# Designing a minibinder against a KOW domain-containing protein

The target is a KOW domain-containing protein from a marine sediment metagenome, and the sequence here may be just one domain of it.

Target sequence: MAARGVEVGEKVRIRHGDRKGKLGVVIAHERRKTQSRLWNGRIEIKQHLTYVVEFDEDISQRRVPGSYLDLV

Its site includes a loop around His16, strands bearing Arg32, Lys46, His48, Thr50 and Pro65, a loop carrying Trp39, and helical Tyr68. The binder is a 93-residue minibinder with four helices.

Starting binder: SELLRRLQRVYRAFLNAKLSYSEARRRFLSTVERRRDDFNRLIGRKFGREGARLARGARAQYRSSAAQVRNASDFDFVFALEDFLDFLRDVLQ

Structure prediction before any mutation:
């Protein structure tokens, strides 16, 4: 997974999931934060990159994990 | 480690759409279970008797992270895999 973010307005293709192969445009960013206690007792806050994609085929908007996006 | 390499292979096969959600979940968890004793042994050696509390924490996180992979929705599944791998990299370095 690339650590680089995807900007709003970028055209993407979905590499996995029920929309695999479909084209769309990123219309929003979402960062999901989770908090957990690590093995060493420290508290970790992780951020998972997700994006809202508007799909060309039906104009629907769906949340997609960032690791599923390919820039086109 | 062999554990990390095997799990990374499943993760990459999933990301490249070579495995479905159910296939990746099954293979990942099967490896996690088969290698649990190996992990526990590595942790025991890493922390020794002086580090028993840390070792217990590591073993507990191994179990809880596996449960997260088992129970994840399709949307959260990739994050559960990544979090498990991050844990392994952190604790086994």
């Amino acid at each position: 997974m690339a650590a680089r973010g995807v900007e709003v307005g970028e055209k993407v293709r979905i590499r996995h999931g029920d929309r695999k192969g479909k084209l769309g445009v990123v219309i929003a960013h979402e960062r999901r934060k989770t908090q957990s206690r690590l093995w060493n007792g420290r508290i970790e806050i992780k951020q998972h990159l997700t994006y809202v994609v508007e799909f060309d085929e039906d104009i629907s908007q769906r949340r997609v994990p960032g690791s599923y996006l390919d820039l086109v | 480690s062999e554990l990390l390499r095997r799990l990374q292979r499943v993760y990459r096969a999933f990301l490249n759409a070579k495995l479905s959600y159910s296939e990746a979940r099954r293979r990942f968890l099967s490896t996690v279970e088969r290698r649990r004793d190996d992990f526990n042994r590595l942790i025991g050696r890493k922390f020794g008797r002086e580090g028993a509390r840390l070792a217990r924490g590591a073993r507990a996180q191994y179990r809880s992270s596996a449960a997260q992979v088992r129970n994840a929705s399709d949307f959260d599944f990739v994050f559960a895999l990544e979090d498990f791998l991050d844990f392994l990299r952190d604790v086994l370095q």

All structures and binding outcomes here come from computation, not experiment. Each round mutates the binder, starting from the best design so far.

## Round 1: glutamate in place of Phe75

The binder's Phe75, on helix 4, rests against the target's Thr50, Arg63, Val64 and Pro65. In our computational screen, glutamate here is predicted to leave binding about unchanged, and it is not kept.

Glu75 forms a salt bridge with the target's Arg32, which may offset the lost packing.

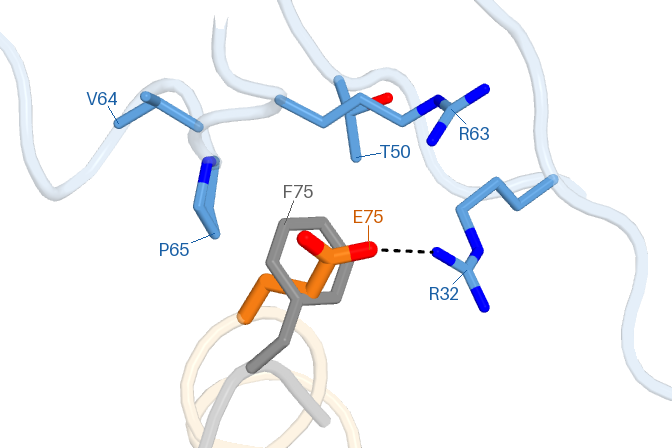
Glutamate in place of Phe75 near target Arg32, Thr50 and Pro65, with the old side chain gray, the new one orange and target residues blue. Only one of the repeated predictions is pictured each time, with dashes for its possible hydrogen bonds; only those that persist from model to model count as bonds in the text.

## Round 2: leucine in place of Phe14, phenylalanine in place of Leu54, tyrosine in place of Phe75

Phe14, on helix 1, lies against the target's His16 and hydrogen-bonds to it through the backbone. Leu54, on helix 3, touches target Trp39 and Asn40, while Phe75 covers the Pro65 patch. The predicted call is reduced binding, so the trio is dropped.

No reliable bound arrangement emerges, leaving the cause unresolved.

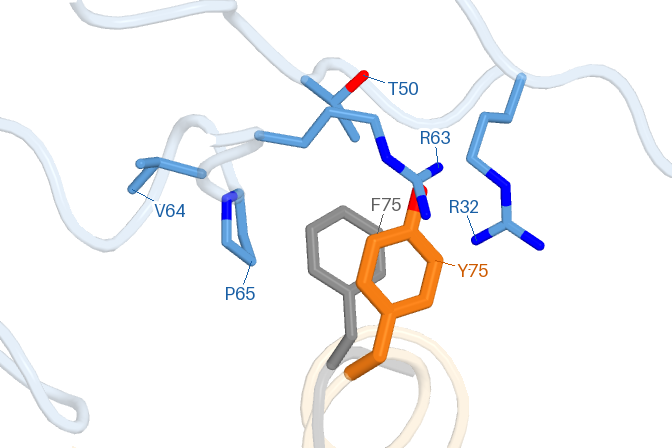
Tyrosine in place of Phe75, overlaid on the earlier pose, near target Thr50, Arg63 and Pro65.

## Round 3: glycine in place of Phe14 and Val78, glutamine in place of Asp76

Phe14 meets the target's His16. On helix 4, Asp76 pairs with target Arg32, and Val78 sits against target Pro65 and Tyr68. Compared with the best design so far, this set is predicted to reduce affinity sharply and is discarded.

The binder's placement becomes uncertain. Glycine removes packing surface and tends to loosen helices, while glutamine removes a charge, so several causes are plausible.

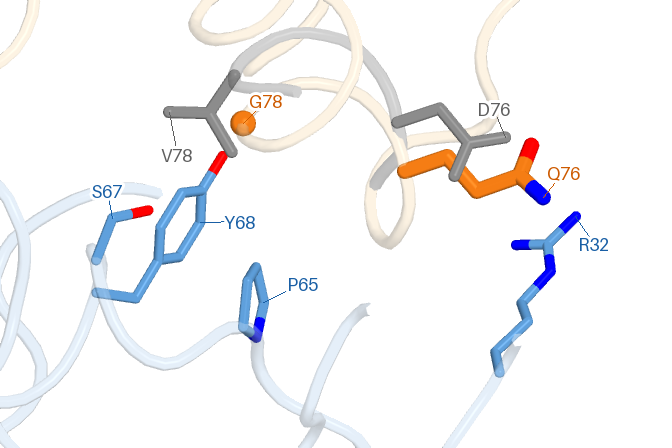
Glycine in place of Val78 and glutamine in place of Asp76, beside target Arg32, Pro65 and Tyr68.

## Round 4: tyrosine in place of Val78

Val78 offers a compact, branched side chain to the target's Pro65 and Tyr68. Tyrosine is predicted to weaken binding, so valine stays.

The ring keeps both contacts and reaches target Val64, but hydrogen bonds disappear between binder Tyr21 and target Tyr68, and between binder Asp83 and target His48. Its bulk probably disturbs the neighboring fit.

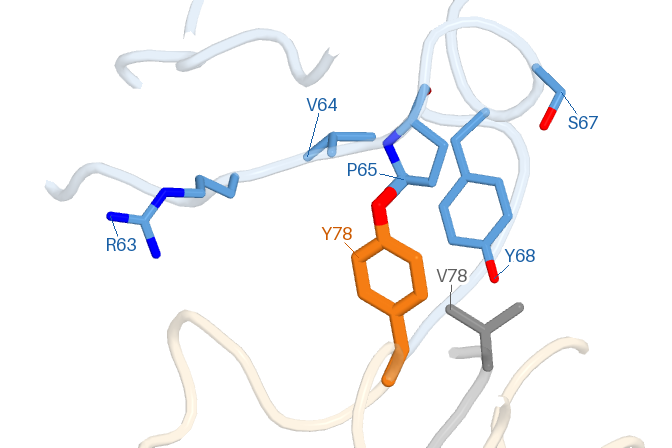
Tyrosine in place of Val78, beside target Val64, Pro65 and Tyr68.

## Round 5: lysine in place of Ala17

Ala17, in the loop after helix 1, touches the target's Lys20. The prediction for lysine is essentially no effect on binding, and it is not adopted.

Lys17 lies against target Arg15 instead. Binder Leu15 gains a backbone hydrogen bond to that arginine, while binder Tyr21 trades its bond to target Tyr68 for packing. These changes may roughly cancel.

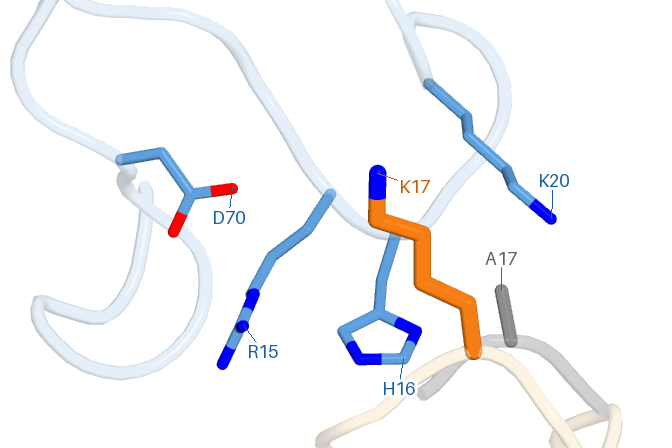
Lysine in place of Ala17, near target Arg15, His16 and Lys20.

## Round 6: isoleucine in place of Ala58, leucine in place of Phe75, aspartate in place of Phe87

Ala58, on helix 3, only grazes the target's Trp39, whereas Phe87, on helix 4, presses against it. Phe75 covers the Pro65 patch. This combination is predicted to lower affinity greatly and is set aside.

There is no dependable model of the complex to explain why. The surroundings of Trp39 change at two positions, but neither can be singled out.

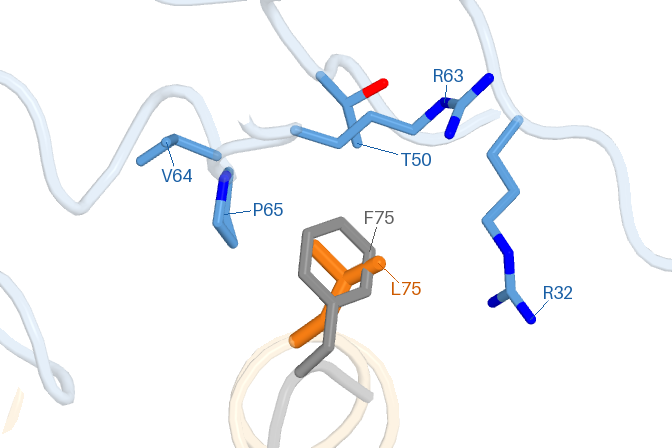
Leucine in place of Phe75, near target Thr50, Val64 and Pro65.

## Round 7: leucine in place of Phe14, tyrosine in place of Phe47, valine in place of Phe87

Phe14 contacts the target's His16, while Phe47, on helix 2, joins Phe87 against target Trp39. The screen predicts weaker binding, and none of these mutations is kept.

The binding mode is unclear. Both variants containing Leu14 have fared worse, suggesting that His16 prefers an aromatic neighbor, although other mutations accompany it each time.

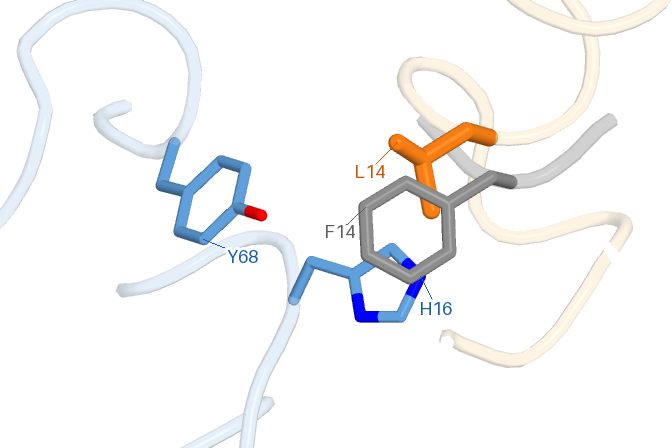
Leucine in place of Phe14, beside target His16 and Tyr68.

## Round 8: glutamate in place of Phe75, aspartate in place of Phe87, asparagine in place of Asp90

Phe75 covers the target's Pro65 patch. Farther along helix 4, Phe87 and Asp90 both touch target Trp39, with Asp90 also hydrogen-bonding to it. The predicted call is enhanced binding, making this the best design so far.

Asp87 forms a salt bridge with the target's Lys46, hydrogen-bonds to its Ser36 and touches its Leu38, though it also approaches the like-charged Glu44. Asn90 keeps the bond to Trp39, and Glu75 makes only slight contact. Binder Glu82 gains a hydrogen bond to target His48.

Since Glu75 alone was neutral, the new polar network is a plausible explanation. Yet Asp87 also appeared in round 6, so any benefit may depend on its companions.

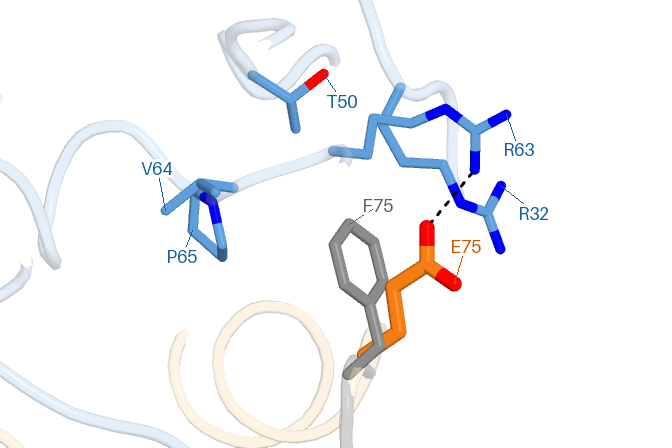
Glutamate in place of Phe75, near target Arg32, Arg63 and Pro65.

## Round 9: tyrosine in place of Phe14

Phe14 now touches both His16 and Tyr68 of the target. Compared with the best design so far, tyrosine is predicted to enhance affinity, and it is carried forward.

Tyr14 preserves the ring's contacts and the backbone bond, and adds a hydrogen bond to Tyr68. That target residue also gains a backbone hydrogen bond with binder Asp74 but loses its bond to binder Tyr21. Adding a hydroxyl without sacrificing packing probably accounts for the gain.

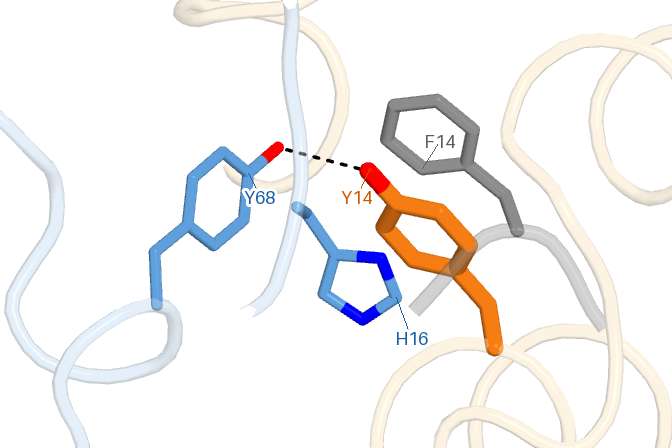
Tyrosine in place of Phe14, beside target His16 and Tyr68.

## Round 10: proline in place of Val78, phenylalanine in place of Leu85, aspartate in place of Asn90

All three positions lie on helix 4. Val78 meets the target's Pro65 and Tyr68, Leu85 has no consistent partner, and Asn90 bonds to target Trp39. Binding is predicted to weaken, so the set is dropped.

The new residues keep those same roles, but the binder shifts and Tyr14 loses its hold on target His16. Proline may distort the helix, a cost that new contacts with target Lys20 apparently cannot repay.

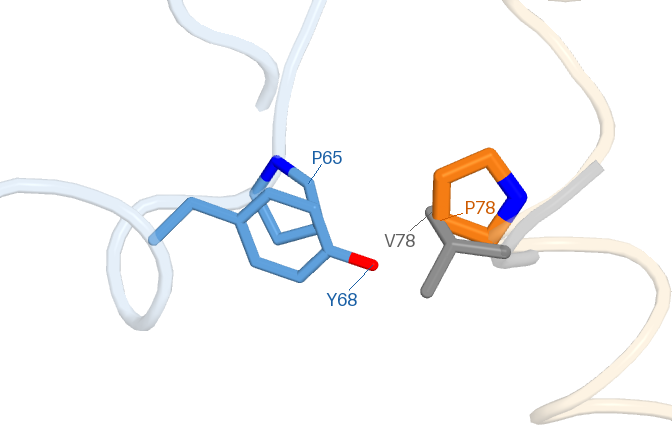
Proline in place of Val78 near target Pro65 and Tyr68, with the old binder overlaid on the new pose.

## Round 11: phenylalanine in place of Tyr14, proline in place of Ala17, tyrosine in place of Arg35

Tyr14 engages the target's His16 and Tyr68, and Ala17 just brushes its Arg15 and His16. Binder Arg35, on helix 2, has no regular target contact. The prediction is stronger binding, and this becomes the best design so far.

Phe14 retains His16 but gives up Tyr68, while Pro17 nestles against target His16 and Lys20. Binder Leu15 now reaches target Ser67 and Tyr68, and binder Leu19 makes a backbone hydrogen bond to His16. Tyr35 still has no steady partner. Proline may stiffen the loop in a useful shape, though its contribution is not isolated.

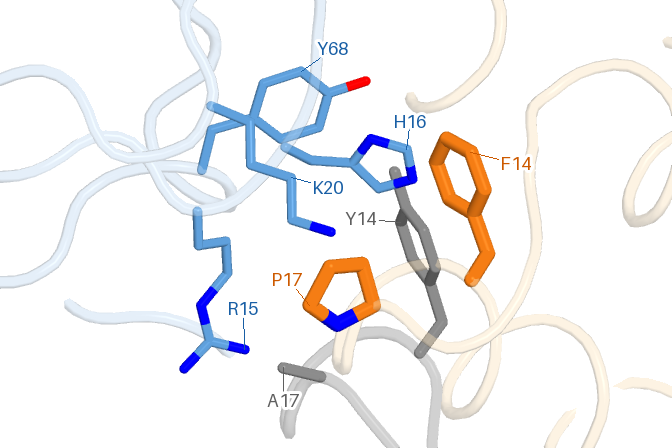
Phenylalanine in place of Tyr14 and proline in place of Ala17, near target His16, Lys20 and Tyr68.

## Round 12: leucine in place of Phe47, glutamate in place of Gln61, lysine in place of Phe79

Phe47 touches the target's Trp39. Gln61, on helix 3, lies against target Leu38 and bonds to the Trp39 backbone. Phe79, on helix 4, spans target Arg32, His48, Thr50 and Pro65. Predicted affinity falls steeply, and the set is rejected.

No trustworthy pose results. Lysine would replace a broad ring with positive charge near Arg32, one possible cause among several.

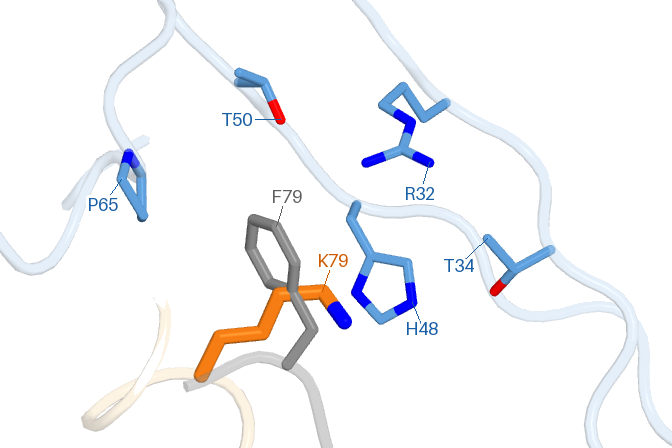
Lysine in place of Phe79, near target Arg32, His48, Thr50 and Pro65.

## Round 13: isoleucine in place of Phe14, phenylalanine in place of Tyr21, asparagine in place of Asp83

Phe14 and Tyr21, on helix 2, both touch the target's His16, and Tyr21 also bonds to its Tyr68. Asp83, on helix 4, hydrogen-bonds to target Thr34 and His48 and touches Lys46. The screen predicts much weaker binding, so these are not kept.

Asn83 preserves those contacts, though without a charge. Phe21 still packs but cannot make the hydroxyl's bond, Ile14 has no steady contact, and binder Pro17 loses its packing. The likely cost is a looser grip on the target's His16 loop.

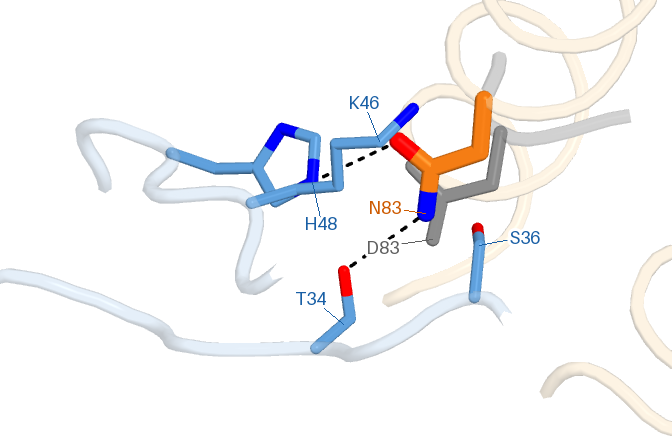
Asparagine in place of Asp83, beside target Thr34, Lys46 and His48.

## Round 14: glutamate in place of Pro17, glutamine in place of Phe79 and Asp87

Pro17 meets the target's His16 and Lys20, Phe79 spans the patch around its His48, and Asp87 engages its Ser36 and Lys46. The predicted call is greatly reduced binding, and the variant is discarded.

Its position on the target is uncertain. Losing loop rigidity, aromatic packing or a salt bridge could each contribute.

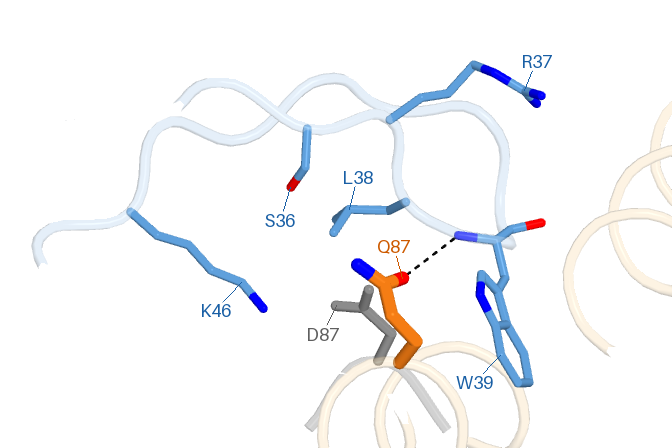
Glutamine in place of Asp87, near target Ser36, Leu38 and Lys46.

## Round 15: leucine in place of Val78, aspartate in place of Asn90, methionine in place of Val91

Val78 rests on the target's Pro65 and Tyr68. Asn90 bonds to target Trp39, and neighboring Val91 touches it. Against the best design so far, affinity is predicted to drop substantially, so all three are left behind.

No convincing complex is available to interpret. Longer side chains might crowd the spaces that the valines fill.

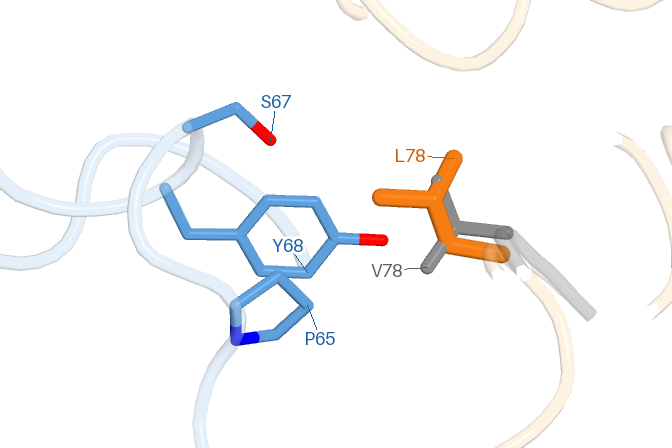
Leucine in place of Val78, beside target Pro65, Ser67 and Tyr68.

## Round 16: isoleucine in place of Phe47, arginine in place of Leu54, tryptophan in place of Phe79

Phe47 and Leu54 both contact the target's Trp39, while Phe79 lies over its His48 patch. Binding is predicted to weaken severely, and the mutations are dropped.

The modelled placement is unreliable. Arginine may disrupt the nonpolar surroundings of Trp39, or tryptophan may be too large at position 79.

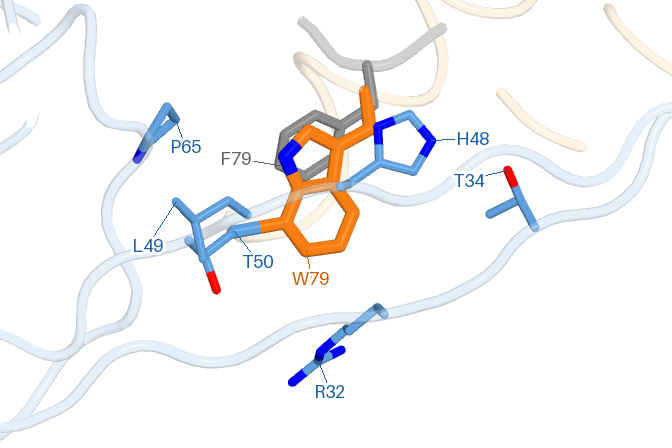
Tryptophan in place of Phe79, near target Arg32, His48, Thr50 and Pro65.

## The final design

The best design overall comes from round 11. It differs from the start by Pro17, Tyr35, Glu75, Asp87 and Asn90, and is predicted to bind far better, with a confidently modelled interface.

Final binder: SELLRRLQRVYRAFLNPKLSYSEARRRFLSTVERYRDDFNRLIGRKFGREGARLARGARAQYRSSAAQVRNASDEDFVFALEDFLDDLRNVLQ

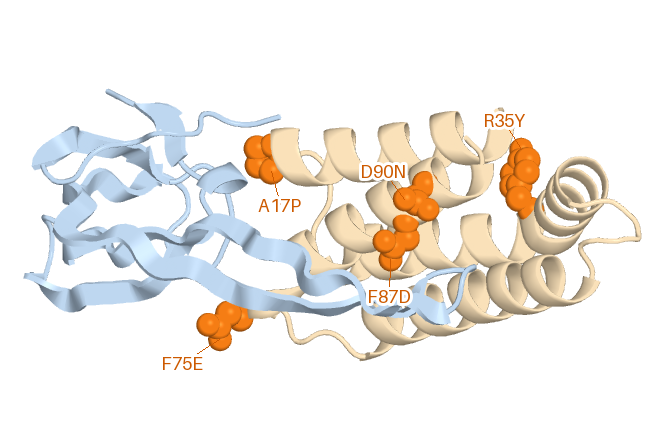
The final complex, with the target pale blue, the binder pale orange and side chains that differ from the start as orange spheres.

## What this target wants

At the target's His16 loop and Tyr68, the predictions favor an aromatic residue at binder position 14, supported by Leu15, Pro17 and Tyr21. Around target Trp39, they favor nonpolar Phe47, Leu54 and Val91, with hydrogen bonds from Gln61 and Asn90.

Along binder helix 4, they favor compact Val78 against target Pro65 and Tyr68, and Phe79 over the target's His48 patch. Acidic Asp76 complements target Arg32, while Glu82, Asp83, Asp86 and Asp87 form a polar network around target Lys46 and His48. Position 75 can do without its ring.

The predictions argue against bulk at position 78, and more tentatively against glycine or proline within helices, nonaromatic residues at 14 and replacing Phe47 or Phe79. Those tentative warnings rest on grouped mutations, so individual blame remains uncertain.